Our target is the bacterial ribosome assembly RNA-binding protein YhbY.

Here is its sequence: MLSGKRRAELRSEAHHLSSSVHVGHSGLTSALIKSLDDSIRTHELVKVQLGKQMEMTARDAAAALAKATRSNVVQVIGKTVTLYRENPELKKKRERKATQD

And here is the minibinder we start from: SEEEEEEFRIAVEAQDMIIKMAEEKLEENAGEEEEPVLVFVLPKSGKTLVLRGSSIEEFEDQINDIELEDYKEIHEILN

The predicted pose of the binder on its target:
Amino acid sequence: MLSGKRRAELRSEAHHLSSSVHVGHSGLTSALIKSLDDSIRTHELVKVQLGKQMEMTARDAAAALAKATRSNVVQVIGKTVTLYRENPELKKKRERKATQD
Amino acid sequence: SEEEEEEFRIAVEAQDMIIKMAEEKLEENAGEEEEPVLVFVLPKSGKTLVLRGSSIEEFEDQINDIELEDYKEIHEILN
């Protein structure tokens, strides 16, 4: 899994993000999971806003979301959950760009 | 809102401080048999938070369970 150092780096980067995925009153539906998975694939680090009326705690929701998307929980504060999953293709693209510069 | 954004910024700062304290505690207890513990007494909310673990990951799992409203009080105590 992610090291403590890597999680700290990701938390610092997440501070500049706006919530891009919102969980509505319908909760953790398959449509939400697919939308979240698509966002994580594109952006790797994603901030999720949970609905205020969810019965599930934010900690439990974060675990469920991370499991469903095969991602890592980086941070939970209030109703905001930050998830991370490295995309190997984006990593390779960054590595090629770094060596050509 | 502006107030919600400030509350979140305070919580982020407080969480970062708590994680650093956990890291320091783990270093202090390296090689010791007893599991390190952090205790926060929150008199305004009337609760005591006890965090413990043998790794930063175990501490972070408990830290992620801290309620948003408690971070403001923790921030005040640590500053």

Every structure and effect you will meet is a computed prediction, and none has been checked by experiment.

Let's begin with Q15F+D16Q, in the binder's first helix. Q15 hydrogen-bonds to the target's Q75 and V76 backbone and rests against its I77, while D16 only grazes target R11 and H15. The variant is predicted to bind far worse than the starting design, which remains our reference, the best so far. No reliable placement emerges, so we have no new contacts to read. Phenylalanine cannot make glutamine's side-chain hydrogen bonds, a plausible cause, though D16Q may contribute.

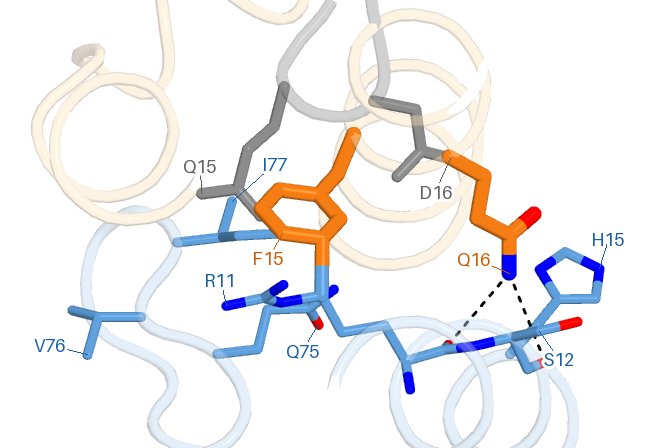
Q15F+D16Q near target R11, H15, Q75, V76 and I77, with old side chains in gray, new ones in orange and target residues in blue. The close-ups each come from a single predicted structure, whose polar contacts are dashed; the text goes by what most predictions agree on, which may be fewer bonds.

Now take N64E, in the second helix, where the asparagine lies against target V76 and hydrogen-bonds to its backbone. The predicted effect is strongly negative, and again the binder's position is uncertain. Glutamate is longer, charged and unable to donate a side-chain hydrogen bond, so it probably suits this stretch of backbone poorly.

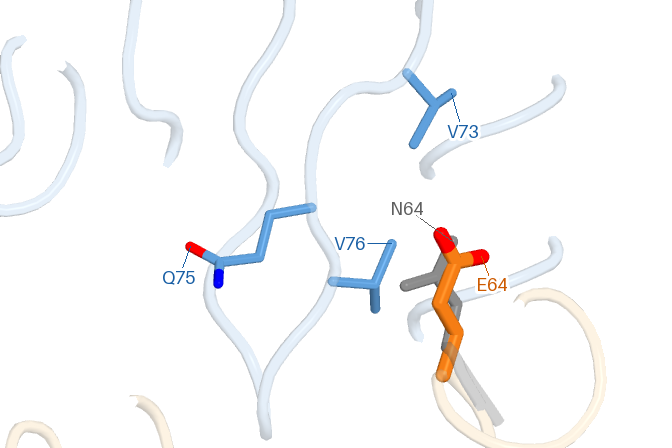
N64E beside target V73, Q75 and V76.

With N64Y+D65H we change that same asparagine and its neighbor D65, which leans on target R59. This pair is predicted to bind worse. Y64 touches target Q75 and V76 and hydrogen-bonds to the V74 backbone instead, while H65 stays against R59. The relocated bond may be a poor substitute, but we cannot separate the mutations.

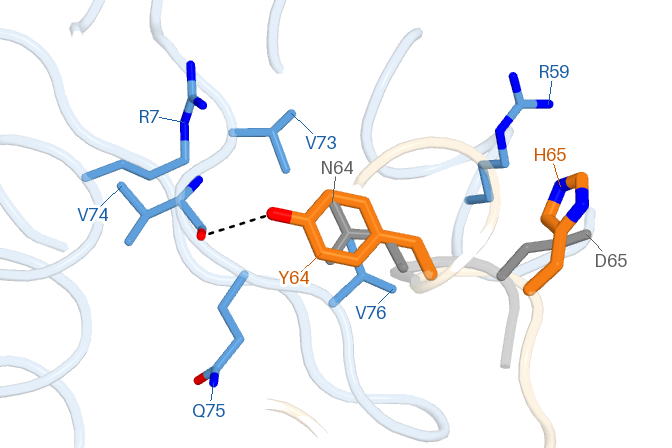
N64Y+D65H with target R59, V74, Q75 and V76.

The next step is Q15F+L68E. Q15, you recall, bonds to target Q75 and V76, and L68, in the third helix, just brushes target I77 and G78. Here the predicted effect is negative. F15 sits against target R11, Q75 and I77 without hydrogen bonds, E68 settles against I77 and G78, and the salt bridge from binder D61 to target R59 disappears. Added packing apparently fails to repay the lost polar contacts.

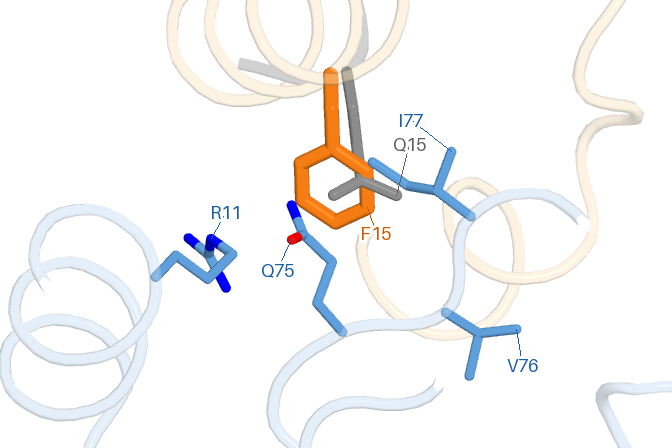
Q15F among target R11, Q75, V76 and I77.

What about E60F+E76S? E60, in the second helix, forms salt bridges with target R7 and R11, while E76, in the third, makes no lasting contact. The result is predicted to bind much worse. F60 merely lies against R7, S76 stays uninvolved, and the bridges from binder E57 to target R7 and binder D61 to target R59 go too. Removing an acid from beside the arginines is the likelier cause, though it is not tested alone.

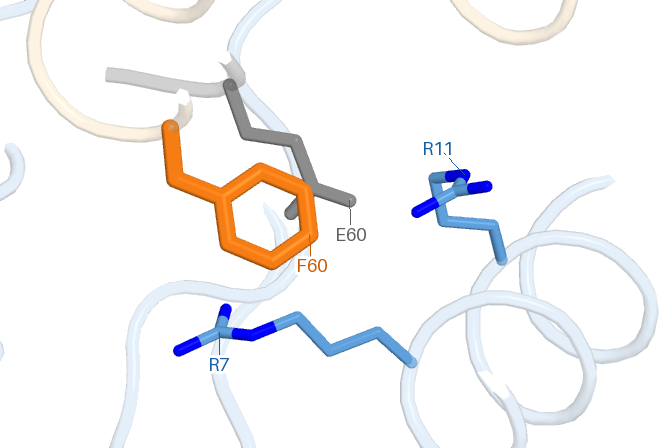
E60F facing target R7 and R11.

D65W puts a large aromatic group in place of the aspartate touching target R59. Predicted binding gets worse. W65 still touches R59, and some contacts appear elsewhere, including a hydrogen bond from binder E57 to the target's G4 backbone. But binder Q15 loses its bond to target V76, and binder E57 and D61 lose their salt bridges. The bulk seems to shift the whole interface.

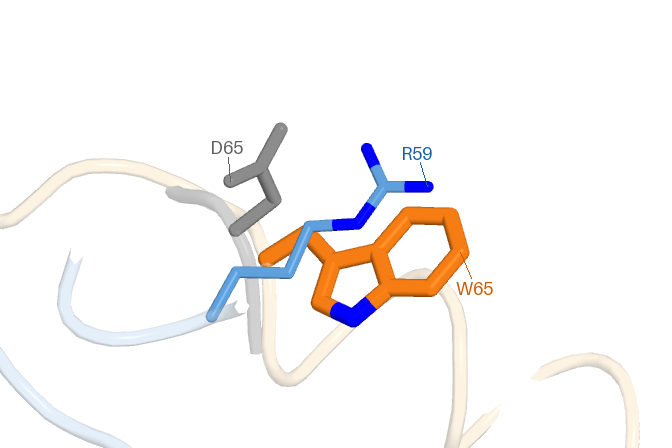
D65W next to target R59.

Then comes V12A+E57I. V12, in the first helix, contacts target H15 and I77, and E57, in the second, lies along target R7 and pairs with its charge. Predicted binding is essentially unchanged, so we keep the reference. A12 retains only H15, I57 meets target M1 and R7, and binder E60 now also packs against R7. New packing may offset the losses, or the two mutations may cancel.

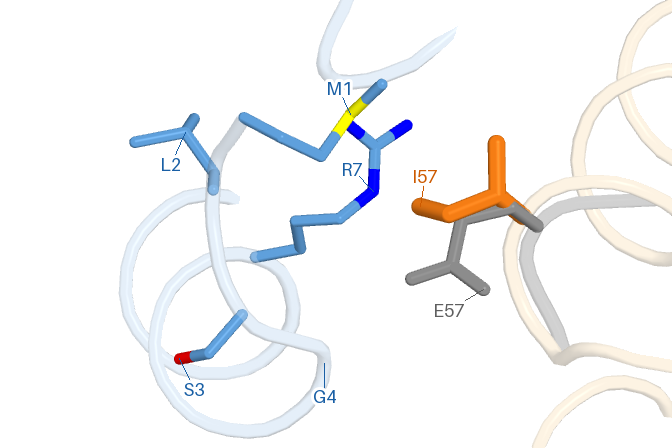
E57I near target M1, G4 and R7.

In F8M+D65K, we replace the first-helix ring that covers target I77 and T80, along with the aspartate beside target R59. The predicted effect is negative. M8 reaches I77 but not T80, K65 brings a positive charge up against R59, and binder E57 and D61 lose their salt bridges. Both reduced packing and repulsion could matter.

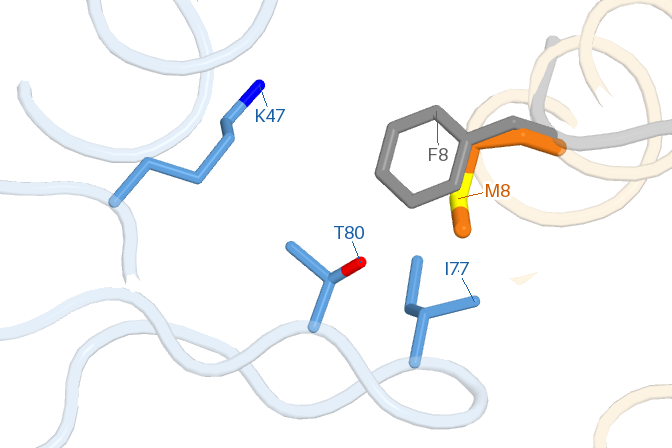
F8M with target K47, I77 and T80.

N64Q lengthens the amide that bonds to the target's V76 backbone by one carbon. This variant is predicted to bind far worse, with no trustworthy arrangement of the complex. Since the chemical group is the same, the likely lesson is reach: asparagine seems to hold its amide at just the distance this backbone needs.

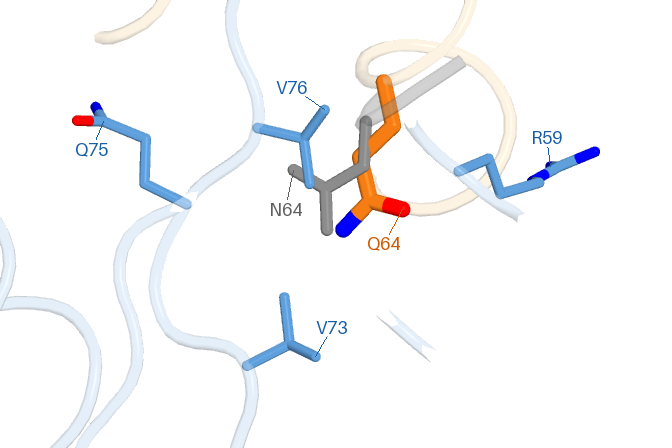
N64Q alongside target R59, V73, Q75 and V76.

Consider E60K+D61I. These second-helix acids form salt bridges, E60 with target R7 and R11, and D61 with target R59. The predicted effect is large and negative, and the binder cannot be placed with confidence. Removing both acids and presenting a lysine to arginines presumably spoils the charge match.

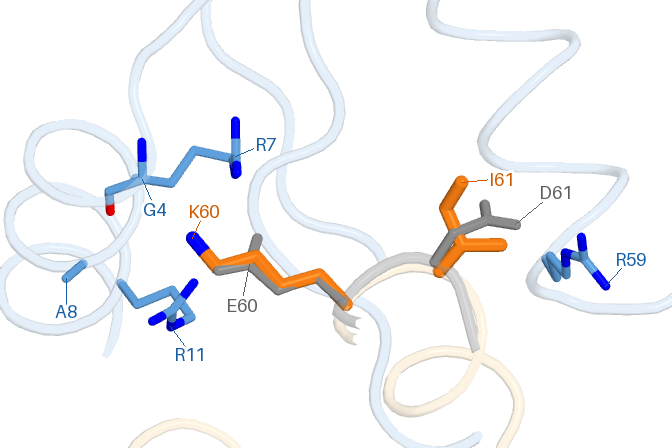
E60K+D61I laid onto the reference's pose, near target R7, R11 and R59.

With D65R alone, we return to the aspartate resting on target R59. The design is predicted to bind worse. R65 keeps that contact but sets one positive charge close to another. With no contacts lost elsewhere, repulsion is a reasonable reading, perhaps together with size.

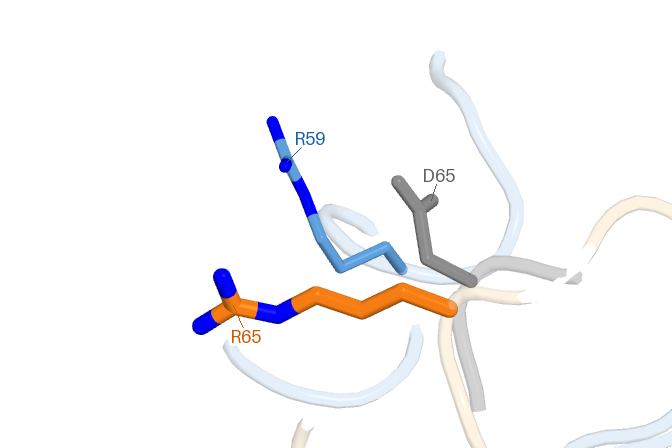
D65R beside target R59.

Next, V12N+N64V swaps two residue types: the valine on target H15 and I77, and the asparagine bonded to target V76. Predicted binding is much worse. N12 hydrogen-bonds to target Q75 and touches I77, while V64 contacts target R59 and V76 without the backbone bond. Binder D61 gains a backbone hydrogen bond to R59, and binder D65 loses touch with it. Given N64Q, I suspect position 64, although V12N may share the blame.

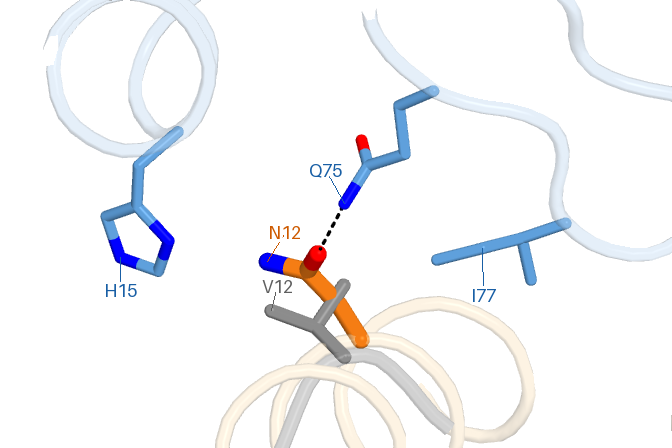
V12N among target H15, Q75 and I77.

Now F8Y+E35P. F8 lies over target I77 and T80, and E35 sits in a binder loop with no persistent target contact. This pair is predicted to bind better, and it becomes the reference. Y8 keeps the same partners and P35 stays off the target, so the contacts don't explain the gain. Tyrosine preserves the ring and proline might stiffen the loop, but neither can claim the credit alone.

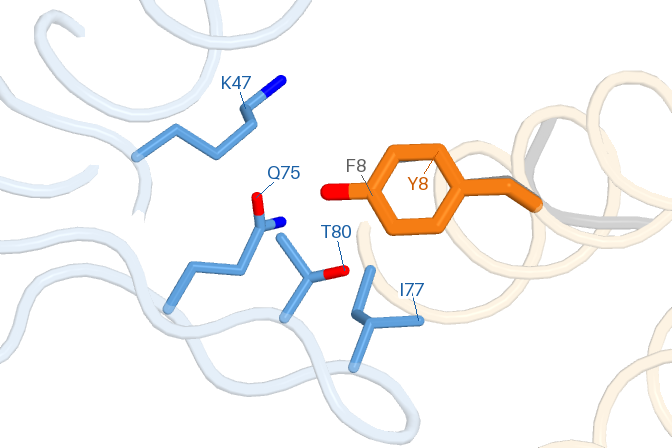
F8Y with target K47, Q75, I77 and T80.

On that background, E57D shortens the acid that packs against target R7 and forms a salt bridge with it. The predicted effect is positive, and we carry this mutation forward as well. D57 keeps the bridge and gives up the packing. Perhaps a shorter, less flexible side chain pairs the charges at a smaller cost in lost motion.

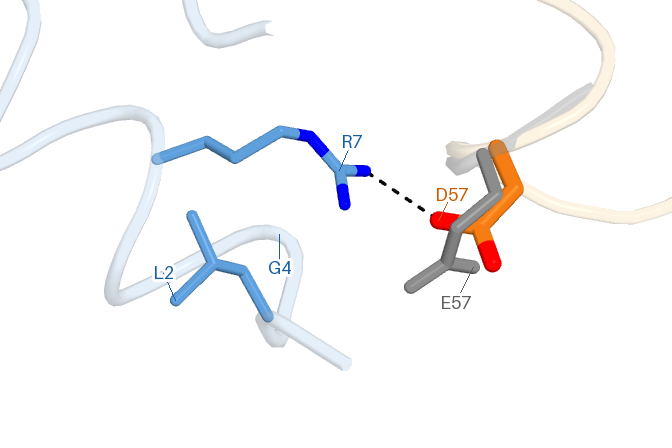
E57D near target L2, G4 and R7.

V12A+D65G trims the valine touching target H15 and I77 and removes the side chain touching target R59. The variant is predicted to bind better and takes over as the reference. A12 now only skims I77, G65 hardly meets R59, and binder L68 loses its contact with target G78. However, binder D16 gains a salt bridge to target R11, and binder D61 a backbone hydrogen bond to R59. Smaller residues may let their neighbors settle more favorably, though this step doesn't tell us which mutation is responsible.

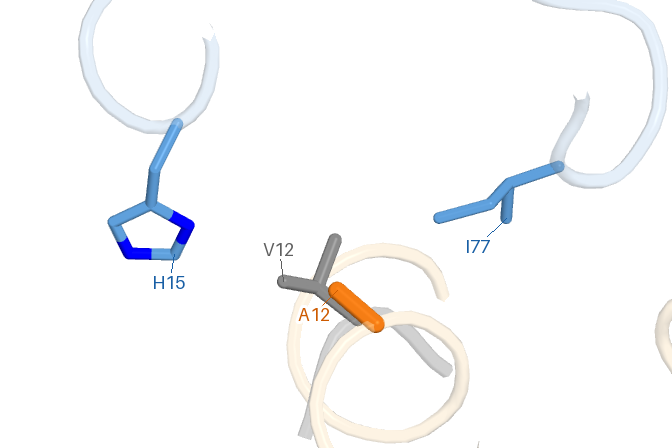
V12A beside target H15 and I77.

Take Q15H, where the reference's glutamine lies against target Q75 and I77 and hydrogen-bonds to Q75 and the V76 backbone. The predicted effect is strongly negative, and the glutamine stays. H15 keeps only its packing against Q75. Histidine can form hydrogen bonds, but its rigid ring probably cannot reproduce glutamine's reach and geometry.

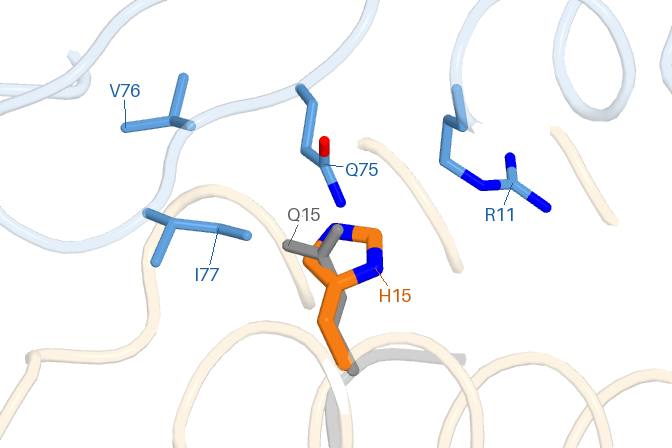
Q15H among target R11, Q75, V76 and I77.

So our best design carries F8Y+V12A+E35P+E57D+D65G. It is predicted to bind far better than the starting design, and its interface is modelled with confidence.

Here is its sequence: SEEEEEEYRIAAEAQDMIIKMAEEKLEENAGEEEPPVLVFVLPKSGKTLVLRGSSIDEFEDQINGIELEDYKEIHEILN

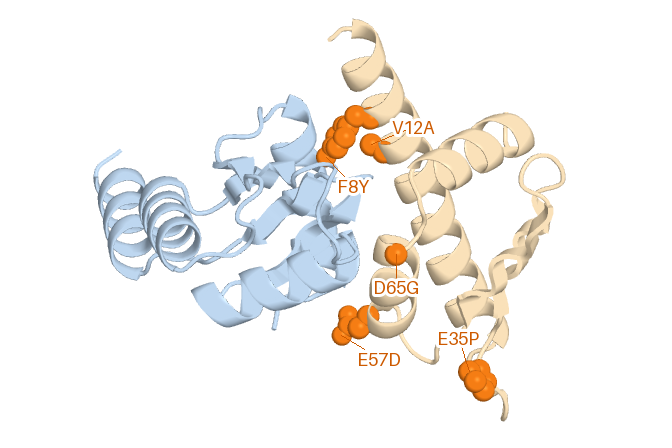
The whole final complex, with the target in pale blue, the binder in pale orange and side chains that differ from the start as orange spheres.

What, then, does YhbY want from a binder? The predictions favor amides of particular lengths along the target strand from Q75 to I77: glutamine at binder position 15 and asparagine at 64, both hydrogen-bonded to the V76 backbone. They also favor acids facing the target's arginines, with binder E60 bridging R7 and R11, D61 meeting R59, D16 meeting R11 and D57 meeting R7. Position 57 looks fairly forgiving, though aspartate is preferred to glutamate. An aromatic ring at binder position 8 covers target I77 and T80, and binder I19 rests on target R11. Small residues at binder positions 12 and 65 are favored as a pair.

The predictions argue against bulk or positive charge at binder position 65, and against giving up the acids at 60 and 61, although those were only changed in combinations. Above all, they favor leaving the binder's Q15 and N64 in place, since even polar substitutes there are predicted to bind far worse.